User: The target is a GIY-YIG domain-containing protein from the PVC group.

Target sequence: MYFVYILYCPETGLSYVGHTSHLILRYYEHRDGMSRWTRRMRSPFLVYWEHFESRSEAMRREKYFKHGCGFRVRGEIIQRFTVEWM

Starting nanobody: QVQLQESGGGLVQAGDSLRLSCAASGRTFSGDIYGWFRQAPGKEREFVAASLLVNEVADSVKGRFTISRNNAKNTVYLQMNSLKPEDTAVYYCVALEYKEDGNGVNTMTGDYWGQGTQVTVSS

Predicted starting complex, target first:
Amino acid sequence: MYFVYILYCPETGLSYVGHTSHLILRYYEHRDGMSRWTRRMRSPFLVYWEHFESRSEAMRREKYFKHGCGFRVRGEIIQRFTVEWM
Amino acid sequence: QVQLQESGGGLVQAGDSLRLSCAASGRTFSGDIYGWFRQAPGKEREFVAASLLVNEVADSVKGRFTISRNNAKNTVYLQMNSLKPEDTAVYYCVALEYKEDGNGVNTMTGDYWGQGTQVTVSS
């Protein structure tokens, strides 16, 4: 089981796309153990995830989000998160 | 609003087992991800386990701790076996909530944390 995920940090406006076989562990490695009580501090949110049977499928989907139309879809996902969260 | 309440902590001896529970309550909650974190005095909070499509467990507790969930009761459990003094910490439950739109996109709508339950393991 493999995942593609998008992280977004509202404080910096930065986002990140990756793939992993350990979604939650990888997410919190990115956060470096930070908790919800520090949500007003700089920390990324796991704003999107999608699962696949194979790594190659996940890698193709990761590549999709990095370029062209996929990059626009990534921006739309982040915008939707911002509206719902904020 | 969703509220998380941990229970099942306590004082035990090394080698003992404990089972932590975390119940979610509030308005309709359909949590997609539950997790457990712990924080020992003077240390940073660390990941313990999470339940999603597959369960994930930190290397430091792999083979000893097991996460499970009962979606009908909105409850997640952490079974802790072969406890060691270094497992002494406050254990926190976390839940991440997602909303699916008509296009299959899952957007995060909630990041909920419990107040914690103390686990103390004496040698």
């Amino acid at each position: 089981m493999y995942f593609v995920y998008i992280l977004y940090c509202p404080e910096t406006g930065l986002s990140y796309v990756g793939h992993t076989s350990h979604l939650i562990l990888r997410y919190y490695e990115h956060r470096d153990g930070m908790s919800r009580w520090t949500r007003r501090m700089r920390s990324p949110f796991l704003v999107y995830w999608e699962h696949f049977e194979s790594r190659s499928e996940a890698m193709r989907r990761e590549k999709y989000f990095k370029h062209g139309c996929g990059f626009r879809v990534r921006g739309e996902i982040i915008q939707r998160f911002t509206v719902e969260w904020m | 609003q969703v509220q998380l309440q941990e229970s099942g902590g306590g004082l035990v001896q090394a080698g003992d087992s404990l089972r932590l529970s975390c119940a979610a309550s509030g308005r309709t909650f359909s949590g997609d991800i539950y997790g457990w974190f712990r924080q020992a005095p003077g240390k940073e909070r660390e990941f313990v386990a999470a339940s999603l499509l597959v369960n994930e467990v930190a290397d430091s507790v792999k083979g000893r701790f097991t996460i499970s969930r009962n979606n009908a009761k909105n409850t997640v459990y952490l079974q802790m076996n072969s406890l060691k003094p270094e497992d002494t910490a406050v254990y926190y439950c976390v839940a991440l909530e997602y909303k699916e739109d008509g296009n299959g996109v899952n957007t995060m709508t909630g990041d909920y944390w419990g107040q914690g339950t103390q686990v103390t393991v004496s040698s």

All structures and binding outcomes here are predictions, with no measurements behind them.

Numbering each chain sequentially, what does the binder mutant Val94Trp/Asn106Tyr do?

Advisor: In CDR3, Val94 only grazes target Tyr28, and Asn106 brushes the target strand from Val47 to Trp49. Predicted binding is about the same, so the starting design remains the current lead. Trp94 reaches target Ile24 and Tyr27, and Tyr106 rests on Trp49, but the extra contact brings no evident gain.

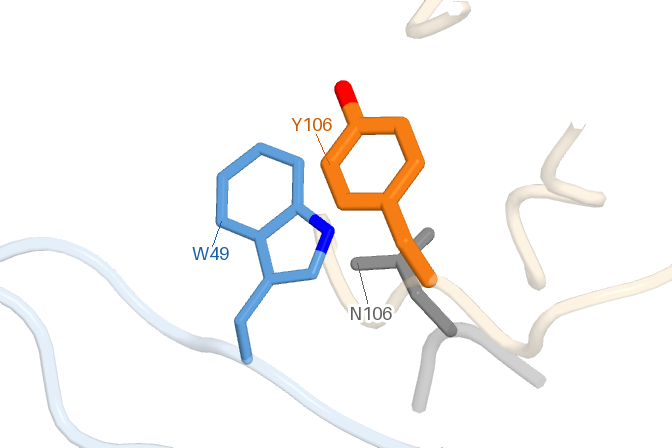
Asn106Tyr beside target Trp49, with the old side chain gray, the new one orange and target residues blue. Throughout, dashed lines are the polar contacts of just the one model drawn; the text follows the consensus of the predictions, so the two can differ.

User: What about Leu52Gly/Leu53Phe/Leu96Gly/Tyr98Asn?

Advisor: The CDR2 leucines, 52 and 53, cover target Phe3, Leu23, Trp49 and His51. In CDR3, Leu96 meets target Tyr27, while Tyr98 lies against Trp49 and hydrogen-bonds to the Leu46 backbone. This mutant is expected to be a much weaker binder. It has no reliable placement; the glycines may remove too much hydrophobic surface and loosen the loops.

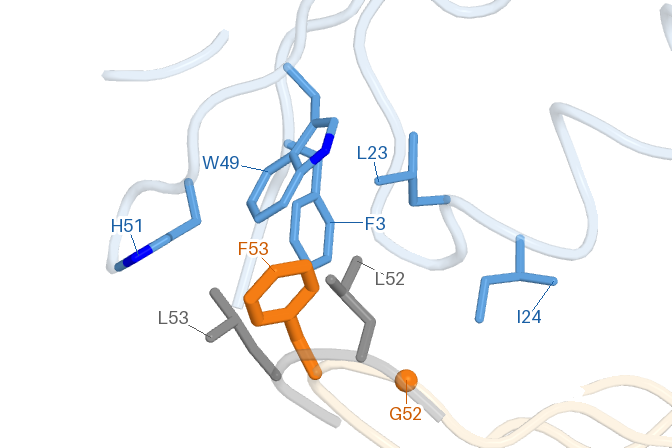
Leu53Phe and Leu52Gly with target Phe3, Leu23, Trp49 and His51.

User: And Ala50Lys/Leu52Tyr/Glu56Pro/Tyr98Phe?

Advisor: In CDR2, Ala50 touches target Ile24, and Glu56 hydrogen-bonds to the backbone of Leu23, Ile24 and Leu25. Leu52 and Tyr98 share target Trp49. The mutant comes out far behind in the prediction. Its contacts are uncertain, but proline cannot reproduce the glutamate's hydrogen bonds, which is one plausible cost.

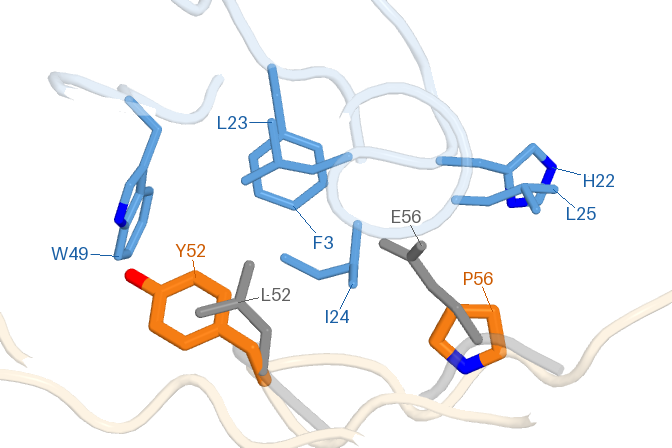
Glu56Pro and Leu52Tyr overlaid on the current lead's pose, near target Phe3, Leu23, Ile24 and Trp49.

User: How does Ile33Phe/Tyr98Arg fare?

Advisor: Ile33 in CDR1 contacts target Ile24, and Tyr98 engages Leu46 and Trp49. The pair is expected to hurt. No dependable pose emerges; phenylalanine might crowd Ile24, or arginine's charge might suit this nonpolar patch poorly.

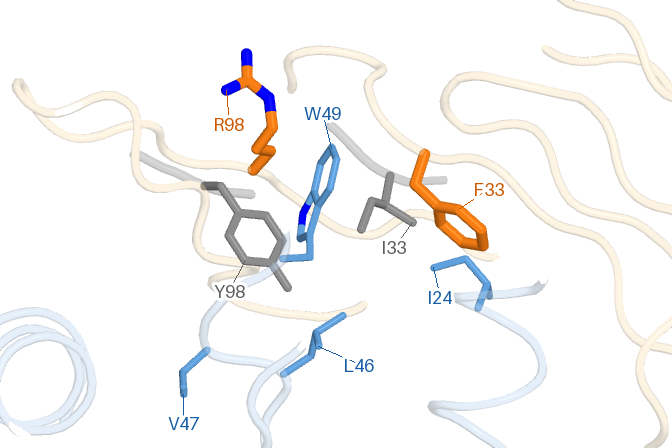
Ile33Phe and Tyr98Arg with target Ile24, Leu46 and Trp49.

User: What happens with Glu56Ser/Leu96Met/Asn106Trp/Met108Trp?

Advisor: Glu56 holds the target backbone, Leu96 meets Tyr27, and Asn106 skims Trp49. Met108 in CDR3 nestles among target Phe45, Leu46, Phe81 and Trp85. The modelled interaction gets weaker, and the geometry is unresolved. Serine may be too short to replace glutamate, and tryptophan too bulky for the flexible methionine's place.

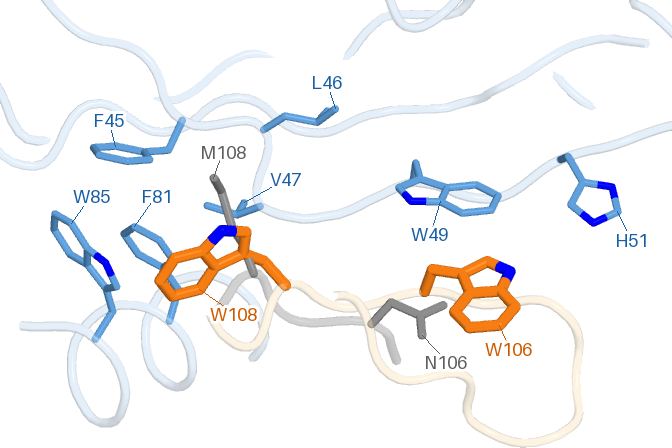
Met108Trp and Asn106Trp with target Phe45, Trp49, Phe81 and Trp85.

User: And Tyr98Ile/Asp101Asn/Thr107Asp/Asp111Ser?

Advisor: All lie in CDR3. Asp101 and Asp111 form salt bridges with target Arg80 and Arg31 respectively, Thr107 touches Arg80 and Phe81, and Tyr98 meets Trp49. The mutant comes out behind in the prediction, without a trustworthy pose. Removing both bridging charges, losing the ring or placing an acid beside Phe81 could each contribute.

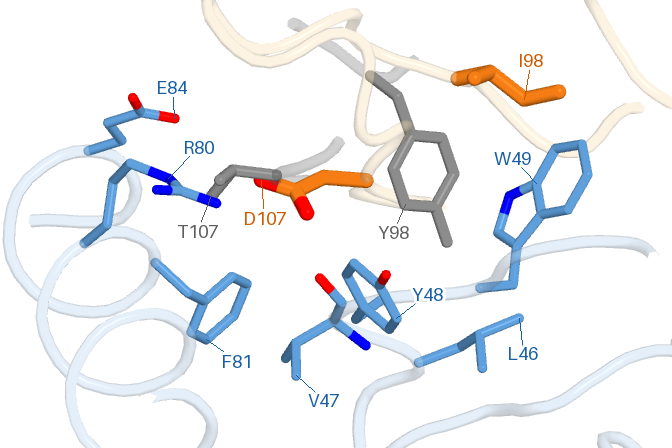
Thr107Asp and Tyr98Ile with target Leu46, Trp49, Arg80 and Phe81.

User: What does Leu53Met/Gly110Ile do?

Advisor: Leu53 sits against target Trp49 and His51, while Gly110 in CDR3 scarcely reaches Trp85. Predicted binding is essentially unchanged, and neither substitution is kept. Met53 trades target Trp49 for Met1, and Ile110 leans on Trp85. Binder Tyr98 loses its backbone hydrogen bond while Asn106 and Asp111 gain hydrogen bonds, so the changes may cancel.

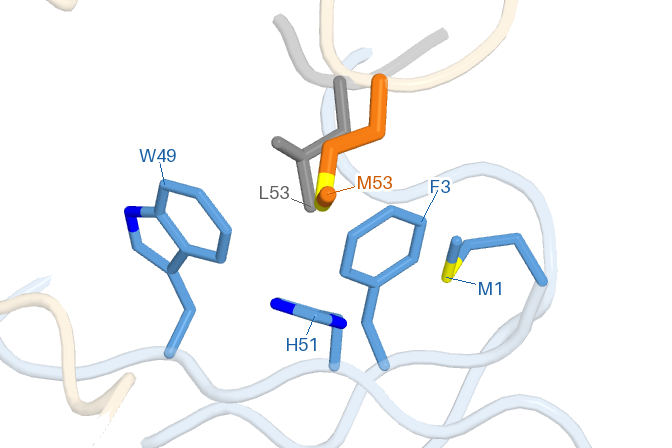
Leu53Met with target Met1, Phe3, Trp49 and His51.

User: How about Leu53Val/Tyr98Ile/Val105Phe/Asp111Gln?

Advisor: Leu53 and Tyr98 both touch target Trp49, Val105 in CDR3 contacts Tyr48 and Ile77, and Asp111 pairs with Arg31. This is expected to be a weaker binder. Its placement is unclear, though less coverage of Trp49 and a missing salt bridge are possible causes.

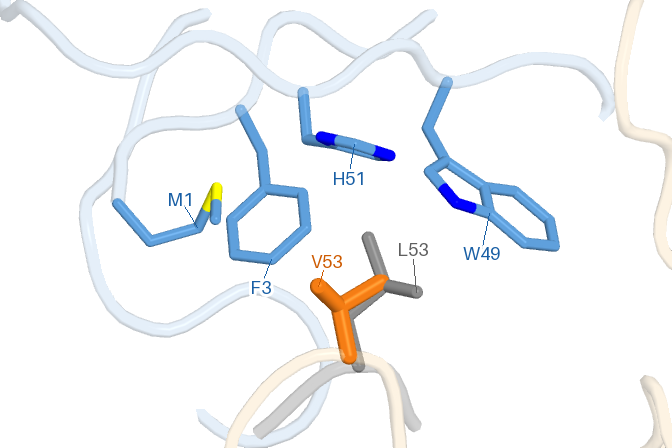
Leu53Val with target Met1, Phe3, Trp49 and His51.

User: And Glu56Gln/Asn106Tyr?

Advisor: Glu56 bonds to the target backbone at Leu23 to Leu25, while Asn106 has only glancing contacts. The modelled interaction gets weaker, with no settled pose. Asn106Tyr is tolerated alongside Val94Trp, so suspicion falls on Glu56Gln. Those target residues begin a helix, where exposed backbone NH groups generally favor a carboxylate over a neutral amide.

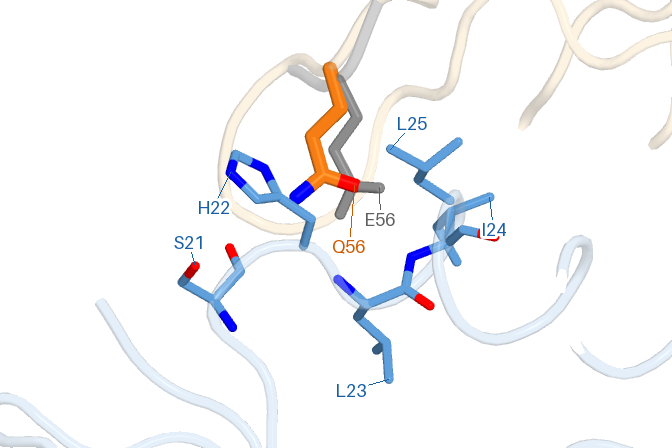
Glu56Gln overlaid on the current lead's pose, beside target Ser21 to Leu25.

User: What about Ala50Met/Glu56Trp?

Advisor: Both original residues touch target Ile24, with Glu56 also capping that helix. The substitutions are expected to hurt. New contacts cannot be assigned, but the likely problems are crowding and loss of the cap.

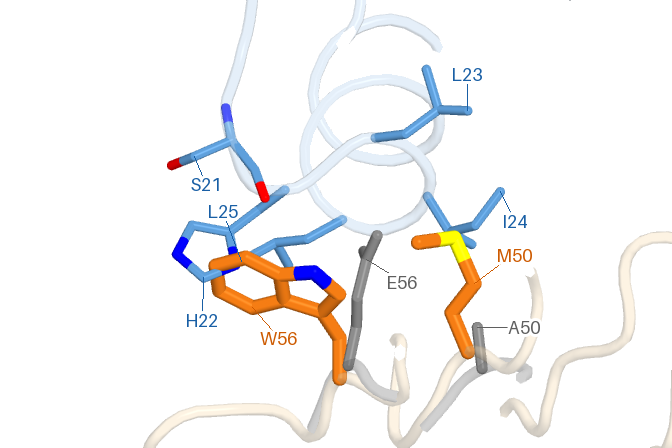
Glu56Trp and Ala50Met overlaid on the current lead's pose, beside target Ser21 to Leu25.

User: And Leu53Trp/Leu96Met?

Advisor: Leu53 contacts target Trp49 and His51, and Leu96 contacts Tyr27. The mutant comes out behind in the prediction. Both replacements remain hydrophobic, so shape may matter, but without a reliable structure the cause stays open.

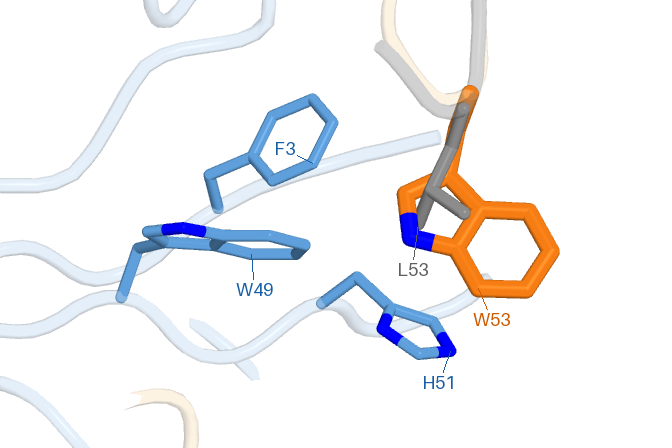
Leu53Trp with target Phe3, Trp49 and His51.

User: How does Thr109Lys/Gly110Ile fare?

Advisor: Both CDR3 residues lightly brush target Trp85, and Thr109 also grazes Glu84. The prediction comes out about level, leaving the current lead in place. The binder shifts, with Lys109 touching target Phe45 and Trp85 and bonding to the latter's backbone, while Ile110 finds no lasting partner. Binder Tyr98 again loses its hydrogen bond, perhaps offsetting the gains.

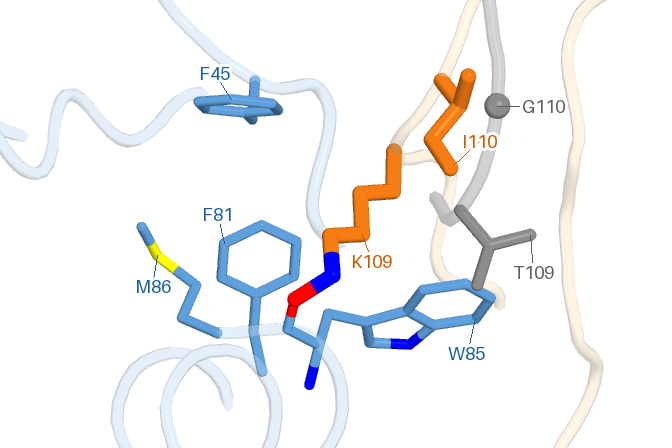
Thr109Lys and Gly110Ile near target Phe45 and Trp85, with the old binder overlaid on the new pose.

User: What happens with Ile33Val/Leu96Ile/Val105Tyr/Thr107Ile?

Advisor: Ile33 and Leu96 touch target Ile24 and Tyr27 respectively. Val105 meets target Tyr48 and Ile77, and Thr107 meets Arg80 and Phe81. This mutant is expected to be a stronger binder and becomes the current lead.

Tyr105 and Ile107 keep those contacts and add target Val73 and Ile77 respectively. Val33 stays on Ile24, and binder Val54 picks up target Phe3, while Ile96 makes only faint contact and binder Asp101 loses its salt bridge. Fuller hydrophobic packing along the target helix bearing Ile77 probably outweighs the losses, although no substitution is isolated.

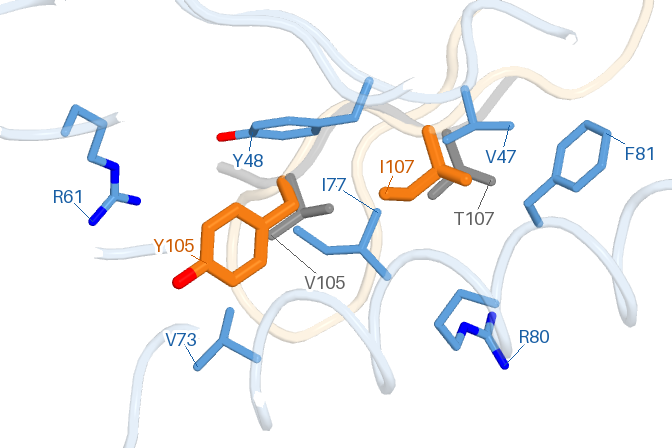
Thr107Ile and Val105Tyr with target Tyr48, Val73, Ile77, Arg80 and Phe81.

User: On that background, what does Tyr98Phe/Asn106Thr do?

Advisor: Tyr98 bonds to target Leu46 and rests on Trp49, while Asn106 skims Val47 and Tyr48. The modelled interaction gets weaker. Phe98 touches Leu46 without the hydrogen bond, and Thr106 meets Trp49. Binder Tyr105 and Ile107 lose their added helix contacts, suggesting that the tyrosine hydroxyl at 98 helps position the loop.

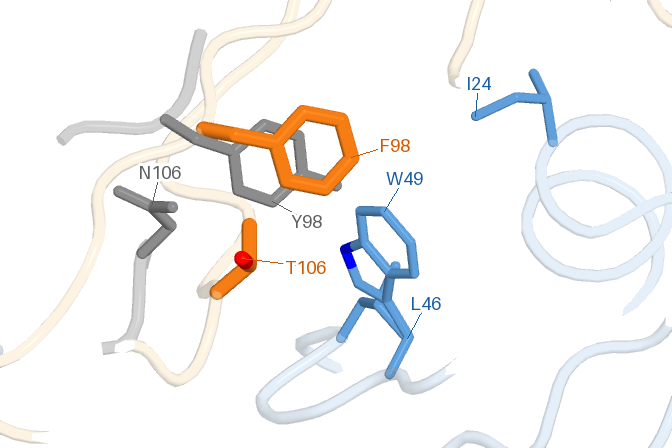
Tyr98Phe and Asn106Thr near target Ile24, Leu46 and Trp49, with the old binder overlaid on the new pose.

User: And Val33Leu/Leu53Phe/Ile96Thr/Tyr105Asn?

Advisor: Val33 touches target Ile24, Leu53 covers Trp49 and His51, Ile96 grazes Tyr27 and Tyr28, and Tyr105 spans Tyr48, Val73 and Ile77. The set is expected to hurt badly. No convincing pose results; a small polar residue at 105 may leave its hydrophobic patch uncovered, and a ring at 53 may fit poorly.

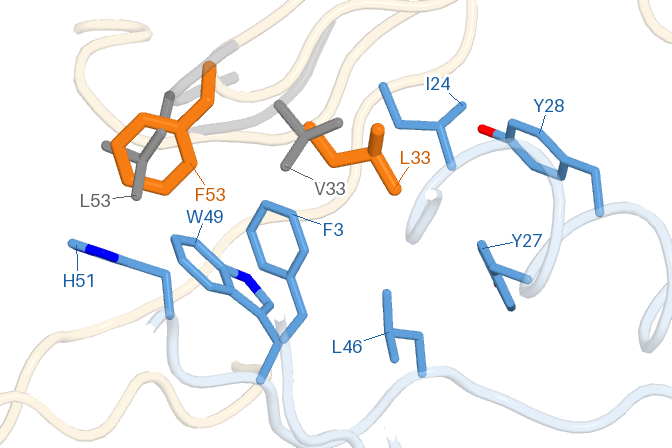
Leu53Phe and Val33Leu with target Phe3, Ile24, Trp49 and His51.

User: What about Leu53Thr/Glu56Ile/Tyr98Ala/Tyr105Met?

Advisor: Leu53 and Tyr98 contact target Trp49, Glu56 caps the helix at Leu23, and Tyr105 reaches from Tyr48 to Val73. The mutant comes out far behind in the prediction. Its arrangement is uncertain, but removing the cap and both aromatic rings plausibly undermines several anchors at once.

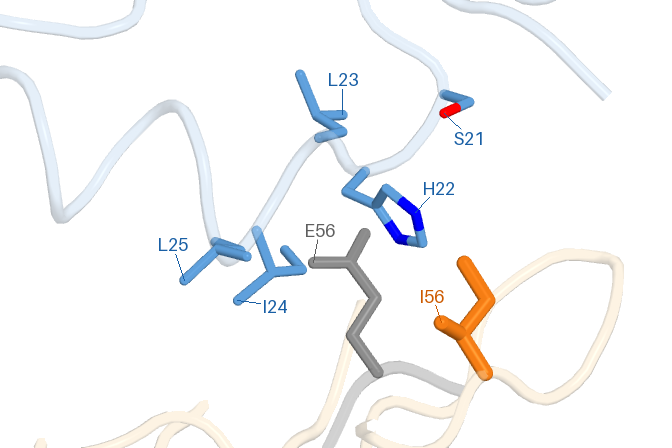
Glu56Ile beside target Ser21 to Leu25.

User: And Tyr98Phe/Met108Ala?

Advisor: Tyr98 bonds to target Leu46. Met108 fills the cluster of target Phe45, Leu46, Phe81 and Trp85 and pairs backbone to backbone with Val47. This is expected to be a weaker binder. Ala108 retains only Leu46, and Phe98 touches Leu46 and Trp49 without hydrogen bonding. Binder Asp101 regains its salt bridge, but Tyr105 and Ile107 again lose their added contacts. Either substitution could be responsible.

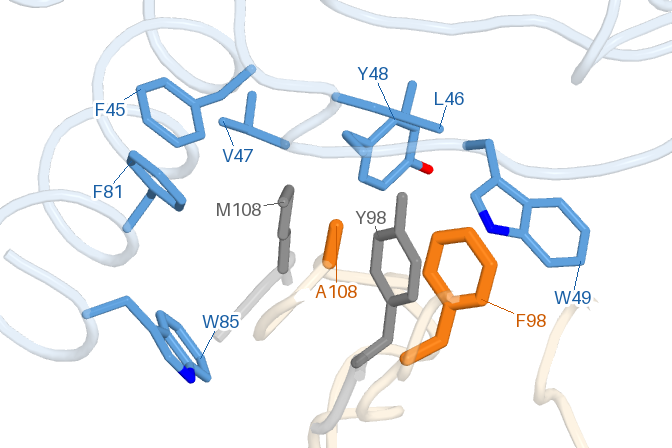
Met108Ala and Tyr98Phe with target Phe45, Leu46, Trp49, Phe81 and Trp85.

User: How does Asp101Phe/Asp111Glu fare?

Advisor: In the current lead, Asp101 hardly reaches target Arg80, and Asp111 only brushes Arg31, Phe45 and Trp85. The modelled interaction gets much stronger, and both substitutions are kept.

Phe101 lies against target Arg80 and Glu84. Glu111 forms a salt bridge with target Arg31 and hydrogen-bonds to Tyr27 and Tyr28. Glutamate's extra carbon probably brings its charge within reach, while the phenyl ring may cover the aliphatic stems of its charged neighbors. Their separate contributions are unknown.

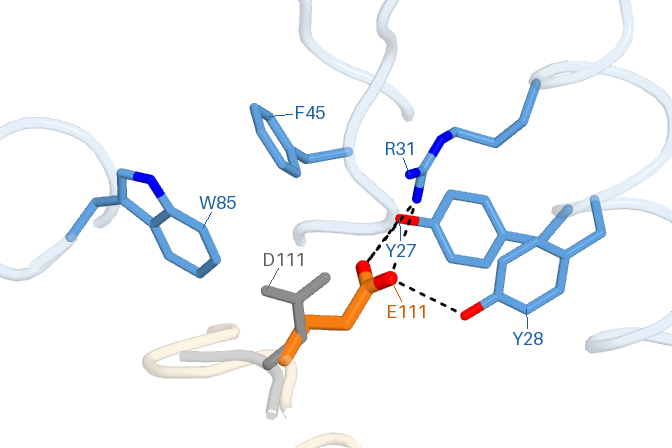
Asp111Glu with target Tyr27, Tyr28 and Arg31.

User: Which design is best overall, and what does this target want?

Advisor: The best carries Ile33Val/Leu96Ile/Asp101Phe/Val105Tyr/Thr107Ile/Asp111Glu. It comes out far ahead of the start in the prediction, with moderate confidence in its interface.

Its sequence: QVQLQESGGGLVQAGDSLRLSCAASGRTFSGDVYGWFRQAPGKEREFVAASLLVNEVADSVKGRFTISRNNAKNTVYLQMNSLKPEDTAVYYCVAIEYKEFGNGYNIMTGEYWGQGTQVTVSS

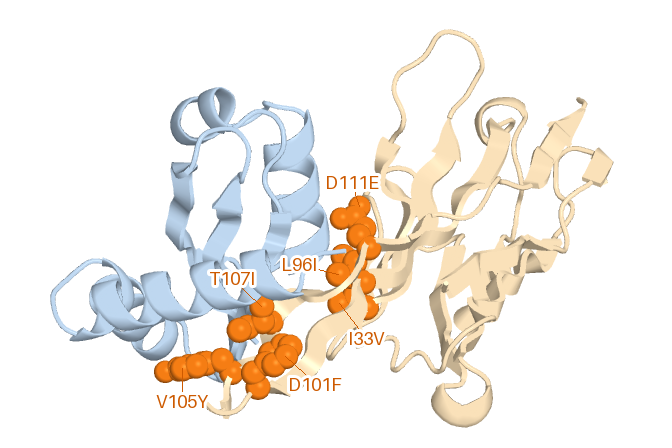
The whole final complex, with the target pale blue, the binder pale orange and side chains that differ from the start as orange spheres.

The predictions favor broad hydrophobic coverage by CDR3: an aromatic Tyr105 across target Tyr48, Val73 and Ile77, an aliphatic Ile107 against Ile77 and Phe81, Phe101 over Arg80 and Glu84, and a flexible Met108 among Phe45, Phe81 and Trp85. Compact binder residues at 33 and 50 fit against target Ile24, leucines at 52 and 53 cover the patch around Phe3 and Trp49, and framework Phe37 and Phe47 rest on the helix bearing Ile24.

They also favor well-placed polar groups: binder Glu56 capping that helix, Glu111 reaching target Tyr27, Tyr28 and Arg31, and Tyr98 beside Leu46 and Trp49.

The main things to avoid are replacing binder Glu56, Tyr98 or Met108, enlarging 33 or 50, and putting an aromatic ring at 53. Every such mutant falls behind in the prediction, though always with other substitutions present. Extra contacts at binder positions 94, 106, 109 and 110 bring no predicted gain in the combinations tried.